Researcher: The surface this nanobody is meant to cover is a patch of helices and neighbouring loops on a bacterial DUF4303 domain-containing protein.

The target's sequence is: MEWKEVTTKIYESTKRAFGDLMHSRADEQFYAYALYTDSSAMTVVPAANSVQGLERRFTEEEDKSAASLAYYKWATSEWFYEAWQDDEFSHISDELRDYLFSSNFSDQNDEDQYRKRVLQSMIEALKKLDDEGFFGEGEAREKLVLFITLTDDDSAEAVENESAQILNSASAYEKFVGRYENAG

The starting nanobody is: QVQLVESGGGLVQAGGSLRLSCAASESTFIILGMGWFRQAPGPEREFVATIEVDSGSTYYRNSVKGRFTISRDNAKNTVYLQMNNMKPEDTAVYYCAARVKPSPYSNERRTYWGQGTQVTVSS

Predicted starting complex, target first:
């Protein structure tokens, strides 16, 4: 597996998908961008949400509690721009699946290393875009949170927190890591 | 020790349909997922479609989305590939694959392959 090429492909696809979103919804205030995969790490999928997107989705929710708001704000499966232009990533997902099915793992460590490497490539791609100023600078950037997550996996919150610590300022990370505490 | 038996290949005209079947032998091995791969002359084997056993989630190569449908009969450990609106570029040997583990507690993962079945789409 050529992992630097995988990272480059994720970077390019992310730039196209989120760039298209930023252009198409230039009148909205985005607060988060994420990439996610499944528990077997066979996919790479983009997700984003804006204040306006959150408001539109949460308006339909009967439960108006702080806990409910925190859920809709941070659960990527509920985001208004979940999977935006995900076809930009289909060739990457095809390559991951080709690799996984052609691989025999003699123990869980080999499969665990594969999953970690996919997550690392996703983090590296977002970080490269951020280092280039793609997500803005200064106060505008400080209002955004970048992170990686998993679908249908108990470790999703840990992956979100770890990636957010790498991808954001200490101040933004401190707010993010406490995102569910005021819901209690 | 999983044997996969493919059937349903053959010759079809462009725009036609074929359905492939793949039955997995009874085994103590736990099937985690099954799928179809294909190989045309020259290029390496490429992913076509997969289905996960536990979740039922399906995944497709972009070039076959909307034309091909993978499904599974859980009771028979059989996977199917319905191929519609076929094109000459779909011509290949189609291989069934199963990703397995030897027992419920094993960390080992292995892929077993069928013998392949020829699919030819004439223009």
């Amino acid at each position: 597996m050529e992992w630097k090429e995988v990272t480059t492909k994720i970077y390019e696809s992310t730039k196209r998908a989120f760039g298209d979103l930023m252009h198409s919804r230039a009148d909205e205030q985005f607060y988060a961008y994420a990439l996610y995969t499944d528990s077997s790490a066979m996919t790479v999928v983009p997700a984003a949400n804006s204040v306006q997107g959150l408001e539109r989705r949460f308006t339909e929710e009967e439960d108006k509690s702080a806990a409910s708001l925190a859920y809709y704000k941070w659960a990527t499966s509920e985001w208004f721009y979940e999977a935006w232009q995900d076809d930009e990533f289909s060739h990457i997902s095809d390559e991951l699946r080709d690799y996984l099915f052609s691989s025999n793992f003699s123990d869980q460590n080999d499969e665990d290393q594969y999953r970690k490497r996919v997550l690392q490539s996703m983090i590296e791609a977002l970080k490269k875009l951020d280092d280039e100023g793609f997500f803005g600078e200064g106060e505008a950037r400080e209002k955004l949170v970048l992170f990686i997550t998993l679908t249908d996996d108990d470790s999703a919150e840990a992956v979100e927190n770890e990636s957010a610590q790498i991808l954001n300022s200490a101040s933004a990370y401190e707010k993010f890591v406490g995102r569910y505490e005021n819901a209690g | 020790q999983v044997q996969l038996v493919e059937s349903g290949g053959g010759l079809v005209q462009a725009g036609g349909s074929l359905r492939l079947s793949c039955a997995a032998s009874e085994s103590t091995f736990i099937i985690l997922g099954m799928g179809w791969f294909r190989q045309a002359p020259g290029p390496e084997r490429e992913f076509v479609a997969t289905i996960e056993v536990d979740s039922g989630s399906t995944y497709y190569r972009n070039s076959v989305k909307g034309r091909f449908t993978i499904s599974r009969d859980n009771a028979k450990n059989t996977v199917y590939l319905q191929m519609n609106n076929m094109k000459p570029e779909d011509t290949a040997v189609y291989y069934c694959a199963a990703r397995v583990k030897p027992s419920p507690y094993s960390n080992e993962r292995r892929t077993y392959w069928g013998q392949g079945t020829q699919v030819t789409v004439s223009s």

Modeller: Every structure and every gain or loss in binding here is a computed prediction, unconfirmed by experiment. Numbering runs sequentially along each chain, without an antibody scheme. Each round is compared with the template, meaning the best design so far. That is initially the starting nanobody, which has no reliable placement on the target.

Researcher: What does T111P, in the binder's CDR3, do?

Modeller: The threonine has no contacts we can trust, and with proline the predicted affinity decreases. The variant's placement is also uncertain, so contacts offer no explanation.

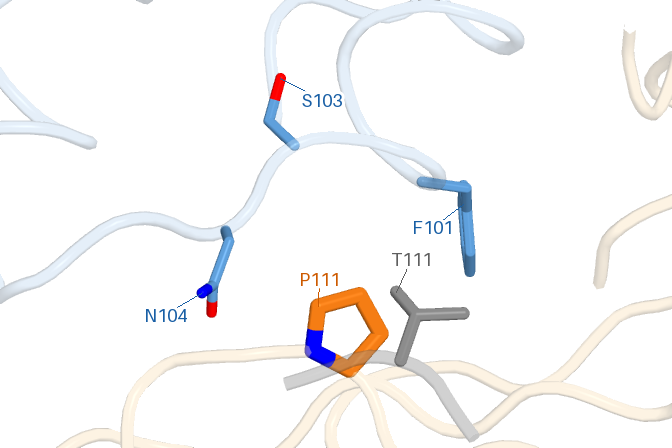
T111P near target F101, S103 and N104, with the old side chain gray, the new one orange and target residues blue. In every panel, a dashed line is a polar contact in that particular model; a bond that most other predictions lack is treated as absent in the text.

Researcher: And R99L, in the same loop?

Modeller: The arginine's partners are unknown at this stage. Predicted affinity decreases. Leucine trades a positive charge for a hydrophobic group, but without a dependable pose I cannot say what that disturbs.

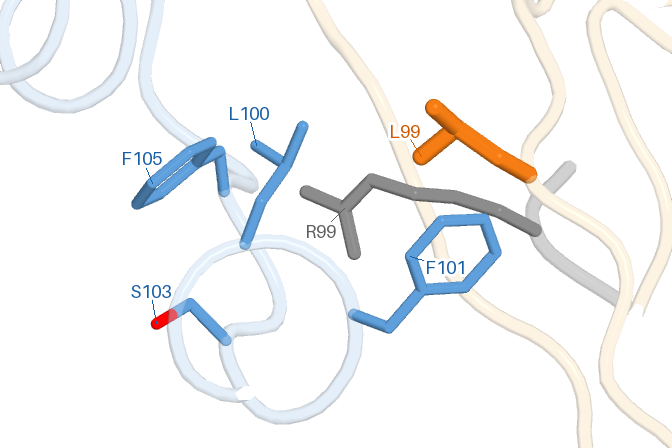
R99L with target L100, F101, S103 and F105.

Researcher: What about Y59E, in CDR2?

Modeller: The tyrosine has no established contacts either. Putting an acid in place of its ring decreases predicted affinity, and the binder still finds no settled position.

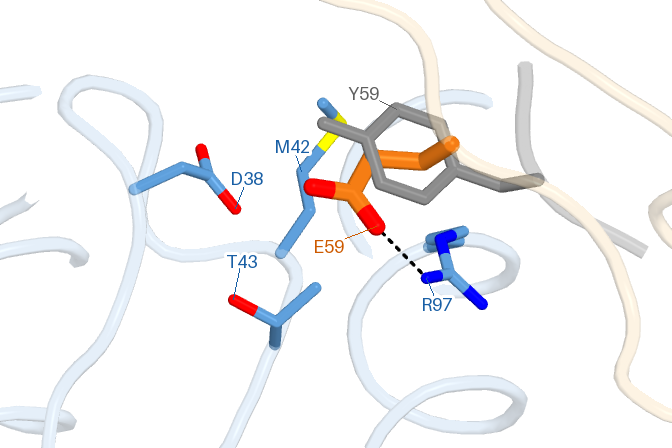
Y59E with target D38, M42, T43 and R97.

Researcher: Suppose CDR3 takes R109A and T111L together.

Modeller: Neither old residue has a known partner. The result is a decrease in predicted affinity. Both new side chains are nonpolar, but the docking is too uncertain to interpret.

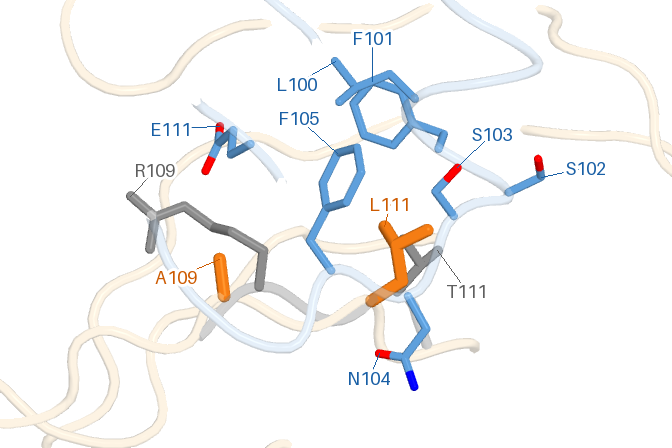
R109A and T111L with target residues including F101, F105 and E111.

Researcher: How do Y59F and R110P fare?

Modeller: Again there are no trustworthy contacts to start from. Predicted affinity decreases for the pair. One swap removes a hydroxyl and the other constrains the CDR3 backbone, though no reliable structure shows whether either matters.

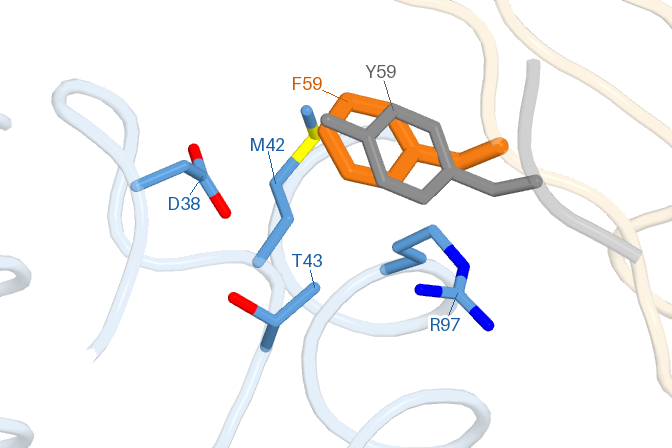
Y59F with target D38, M42, T43 and R97.

Researcher: What if R109I is paired with T111R?

Modeller: Both positions still lack defined partners. This pair, which in effect moves a positive charge along CDR3, decreases predicted affinity. The pose remains unresolved, as does the cause.

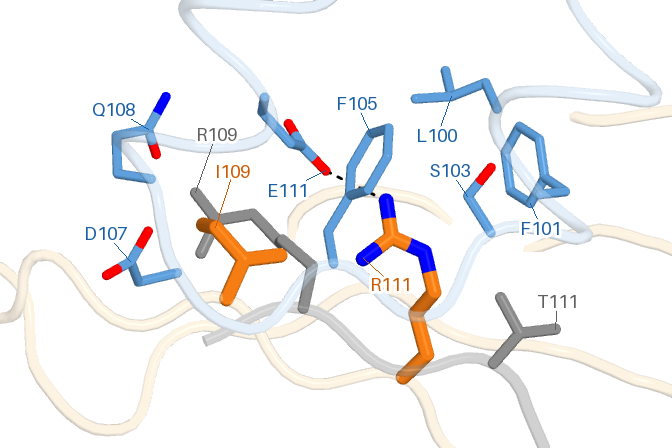
R109I and T111R with target residues including F101, F105 and E111.

Researcher: And T50N in CDR2, with R99I?

Modeller: I cannot assign contacts to the threonine or the arginine. Predicted affinity decreases, with no credible placement to explain why, so the starting nanobody remains the template.

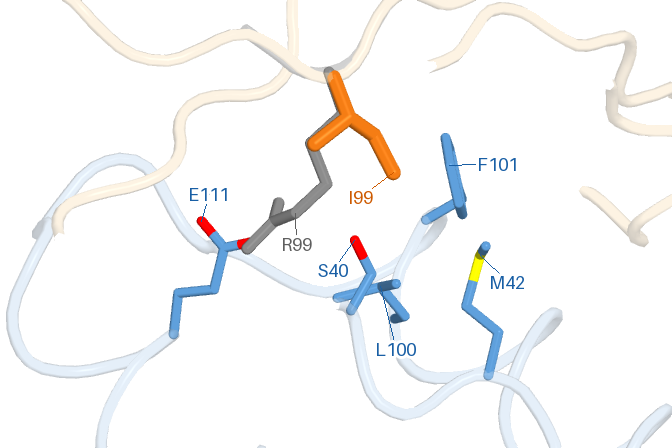
R99I with target S40, M42, L100, F101 and E111, the old binder laid onto the new pose.

Researcher: What happens with T50I and R109G?

Modeller: Neither original residue has a dependable contact. Predicted affinity increases, and a credible pose appears. Binder I50 rests against target R97 and F101. Binder G109 uses its backbone to hydrogen-bond with target E111 and the backbone of target F105. Isoleucine plausibly supplies a hydrophobic surface for the aromatic ring, while glycine may help the loop approach. The credit cannot be divided, and both swaps enter the template.

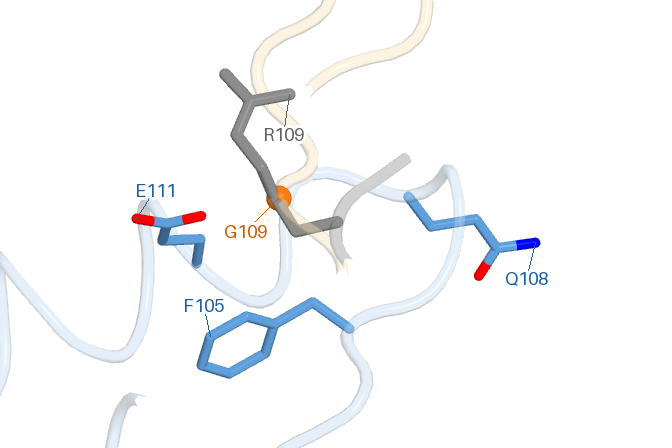
R109G with target F105, Q108 and E111.

Researcher: From there, what do A97F and G109D do?

Modeller: Binder A97 lies against target F101, and binder G109 makes those backbone bonds. Predicted affinity decreases, and the pose becomes unreliable again. Phenylalanine might crowd a spot where alanine fits, or aspartate might be repelled by target E111, but these are guesses.

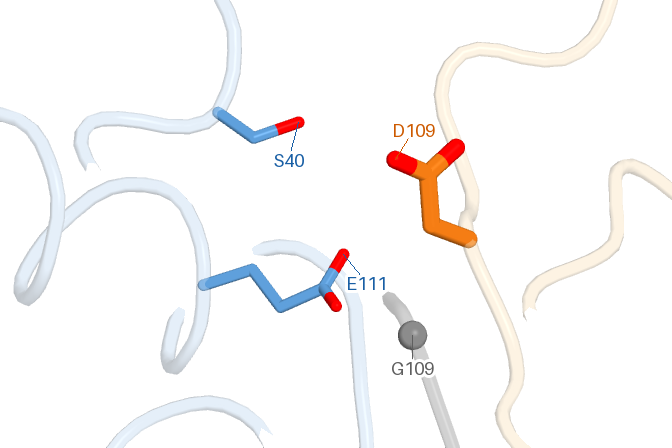
G109D with target S40 and E111.

Researcher: How about G109E with R110K?

Modeller: Binder G109 bonds to target F105 and E111, while binder R110 only grazes target N104. Predicted affinity is essentially unchanged, so the template stays. The glutamate keeps the backbone bond to target F105 and packs against it, but sits near the like charge of target E111. The lysine meets target N104, and binder N107 picks up target D107 and Q108. However, binder R99 loses its packing on target L100 and its salt bridge to target E111. Gains and losses seem to cancel, and glycine is apparently not essential.

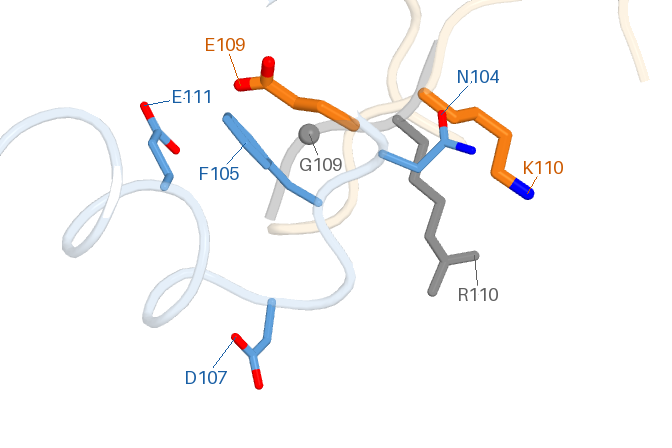
G109E and R110K with target N104, F105, D107 and E111.

Researcher: What does E108N do alone?

Modeller: Binder E108 leans on target S106 and Q108. With asparagine, predicted affinity increases. Binder N108 packs against target F105 and S106 and hydrogen-bonds to the backbone of target S106 and E111. An amide can donate hydrogen bonds, which a carboxylate cannot, and it brings no negative charge to this acidic stretch. That probably explains the gain, and the swap is carried forward.

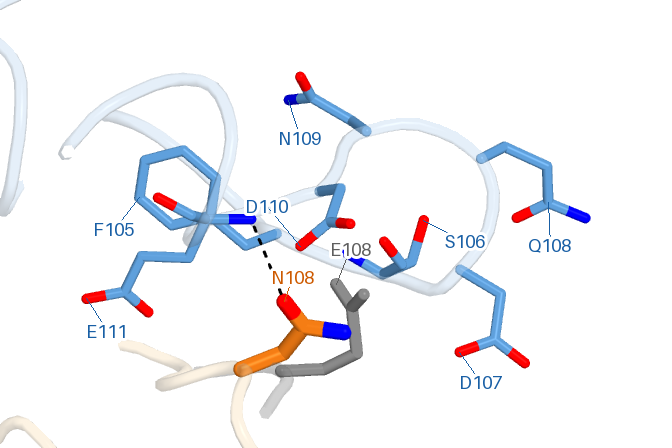
E108N with the target stretch from F105 to E111.

Researcher: Now take E52D, R99F and N108E together.

Modeller: Binder E52 touches target M42, close to the like-charged target D38. Binder R99 packs on target L100 and F101, bonds to the backbone of that leucine and forms a salt bridge with target E111. Binder N108 has the contacts just described. Predicted affinity decreases sharply, and no reliable pose survives. Reversing the previous swap probably costs something, and phenylalanine cannot replace arginine's polar bonds, though the individual effects are not separated.

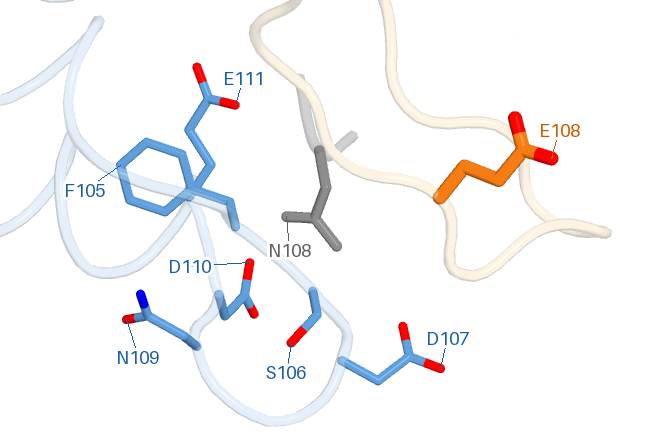
N108E with target residues including F105, S106, D110 and E111, the variant laid onto the earlier design's pose.

Researcher: What about G33E in CDR1 and S57R in CDR2?

Modeller: Neither old residue keeps a consistent contact with the target. There is a large increase in predicted affinity. The binder shifts, its E33 hydrogen-bonding to target S40 and packing against target M42, and its R57 forming a salt bridge with target D152. Longer side chains appear to reach partners that glycine and serine could not. Which contributes more is unknown, and both join the template.

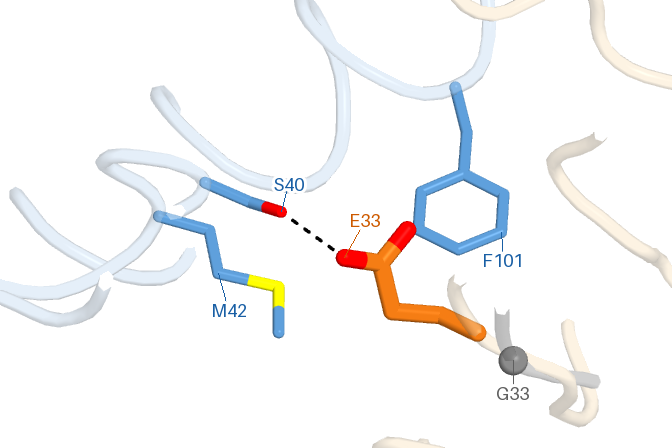
G33E with target S40, M42 and F101.

Researcher: And Y59N with N107G?

Modeller: Binder Y59 now lies against target M42 and T43, and the backbone of binder N107 hydrogen-bonds to target R115. Predicted affinity decreases by a wide margin. In a shifted pose, binder N59 touches target R97 instead, and binder G107 merely brushes target E111, D112 and R115. Shortening both side chains may loosen two separate parts of the interface at once. The template is kept.

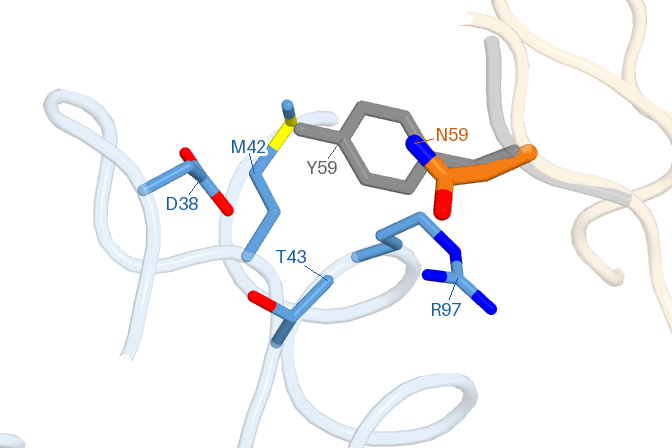
Y59N with target D38, M42, T43 and R97.

Researcher: What comes of N107D and N108D?

Modeller: Binder N107 has that bond to target R115, and binder N108 holds target F105, S106 and E111. The two aspartates decrease predicted affinity. The pose moves, leaving binder D107 in faint contact with target E111 and R115. Binder D108 keeps a bond to the backbone of target E111 but presses against the acidic target D110 and E111. Since the side chains hardly change size, charge repulsion is a likely cause.

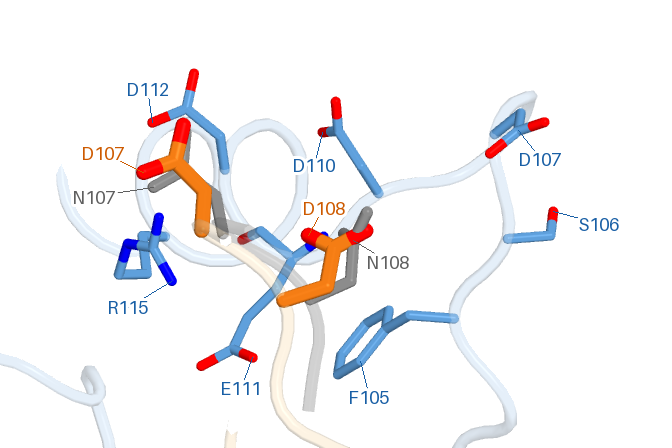
N107D and N108D with target residues including D110, E111, D112 and R115.

Researcher: What about Y59Q, K101R and T111V?

Modeller: Binder Y59 packs on target M42 and T43, and binder K101 has no lasting partner. Binder T111 touches target F101 and hydrogen-bonds to its backbone and to target N104. Predicted affinity increases, and all three swaps pass into the template.

With the pose adjusted, binder Q59 keeps target T43 and hydrogen-bonds to target R97, perhaps because it reaches further than asparagine. Binder V111 gives up the hydrogen bonds but still packs on target F101. Binder R101 sits near the like-charged target R115, which offers no obvious benefit. Elsewhere, binder S55 gains target D152, binder R57 gains target T151, and binder R99 bonds to target S40. The improvement may owe as much to this repositioning as to any one new side chain.

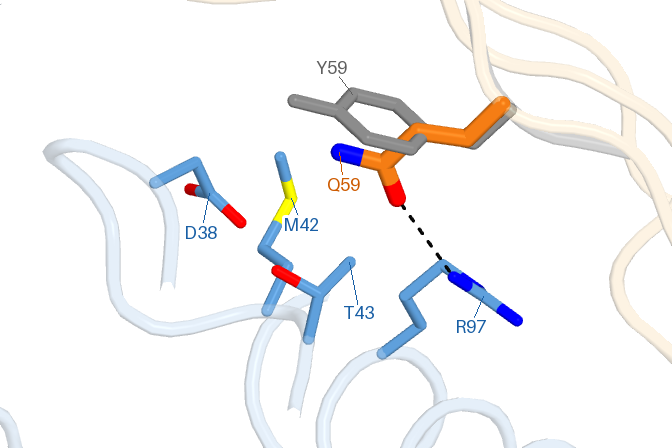
Y59Q with target D38, M42, T43 and R97.

Researcher: Which design is best overall?

Modeller: That one, carrying G33E, T50I, S57R, Y59Q, K101R, E108N, R109G and T111V. Its modelled interface is confident, and its predicted affinity is far above the start's.

Its sequence is: QVQLVESGGGLVQAGGSLRLSCAASESTFIILEMGWFRQAPGPEREFVAIIEVDSGRTQYRNSVKGRFTISRDNAKNTVYLQMNNMKPEDTAVYYCAARVRPSPYSNNGRVYWGQGTQVTVSS

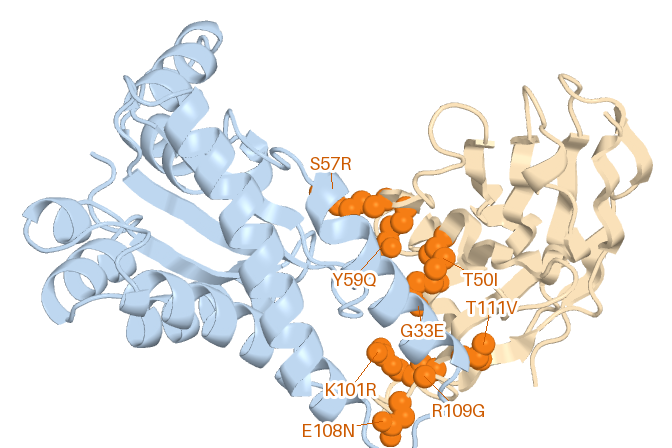
The whole final complex, with the target pale blue, the binder pale orange and side chains that differ from the start as orange spheres.

Researcher: So what does this target want from a binder?

Modeller: The predictions favor a largely hydrophobic cradle around target F101, formed by binder F37, I50, A97, V111, W113 and the long side chain of R99.

Around it, they favor matched polar partners. Binder R99 pairs with target E111, and binder R57 with target D152. Binder E33 reaches target S40 and M42, and binder Q59 bonds to target R97. The framework contributes too, with binder R61 and K65 forming salt bridges to target D94 and D87. Along the target stretch from F105 to D112, neutral hydrogen bonding is preferred, from asparagines at binder 107 and 108 and the backbone at binder 109. The best-isolated gain is asparagine over glutamate at binder 108.

The predictions argue against acids at binder 107 and 108, and against replacing binder R99 with a hydrophobic residue, which fares worse every time. Proline at binder 111 and glutamate at binder 59 also lose, though before any pose is established. More tentatively, since these swaps come in pairs, avoid a bulky ring at binder 97 and shortening binder 59 and 107 together.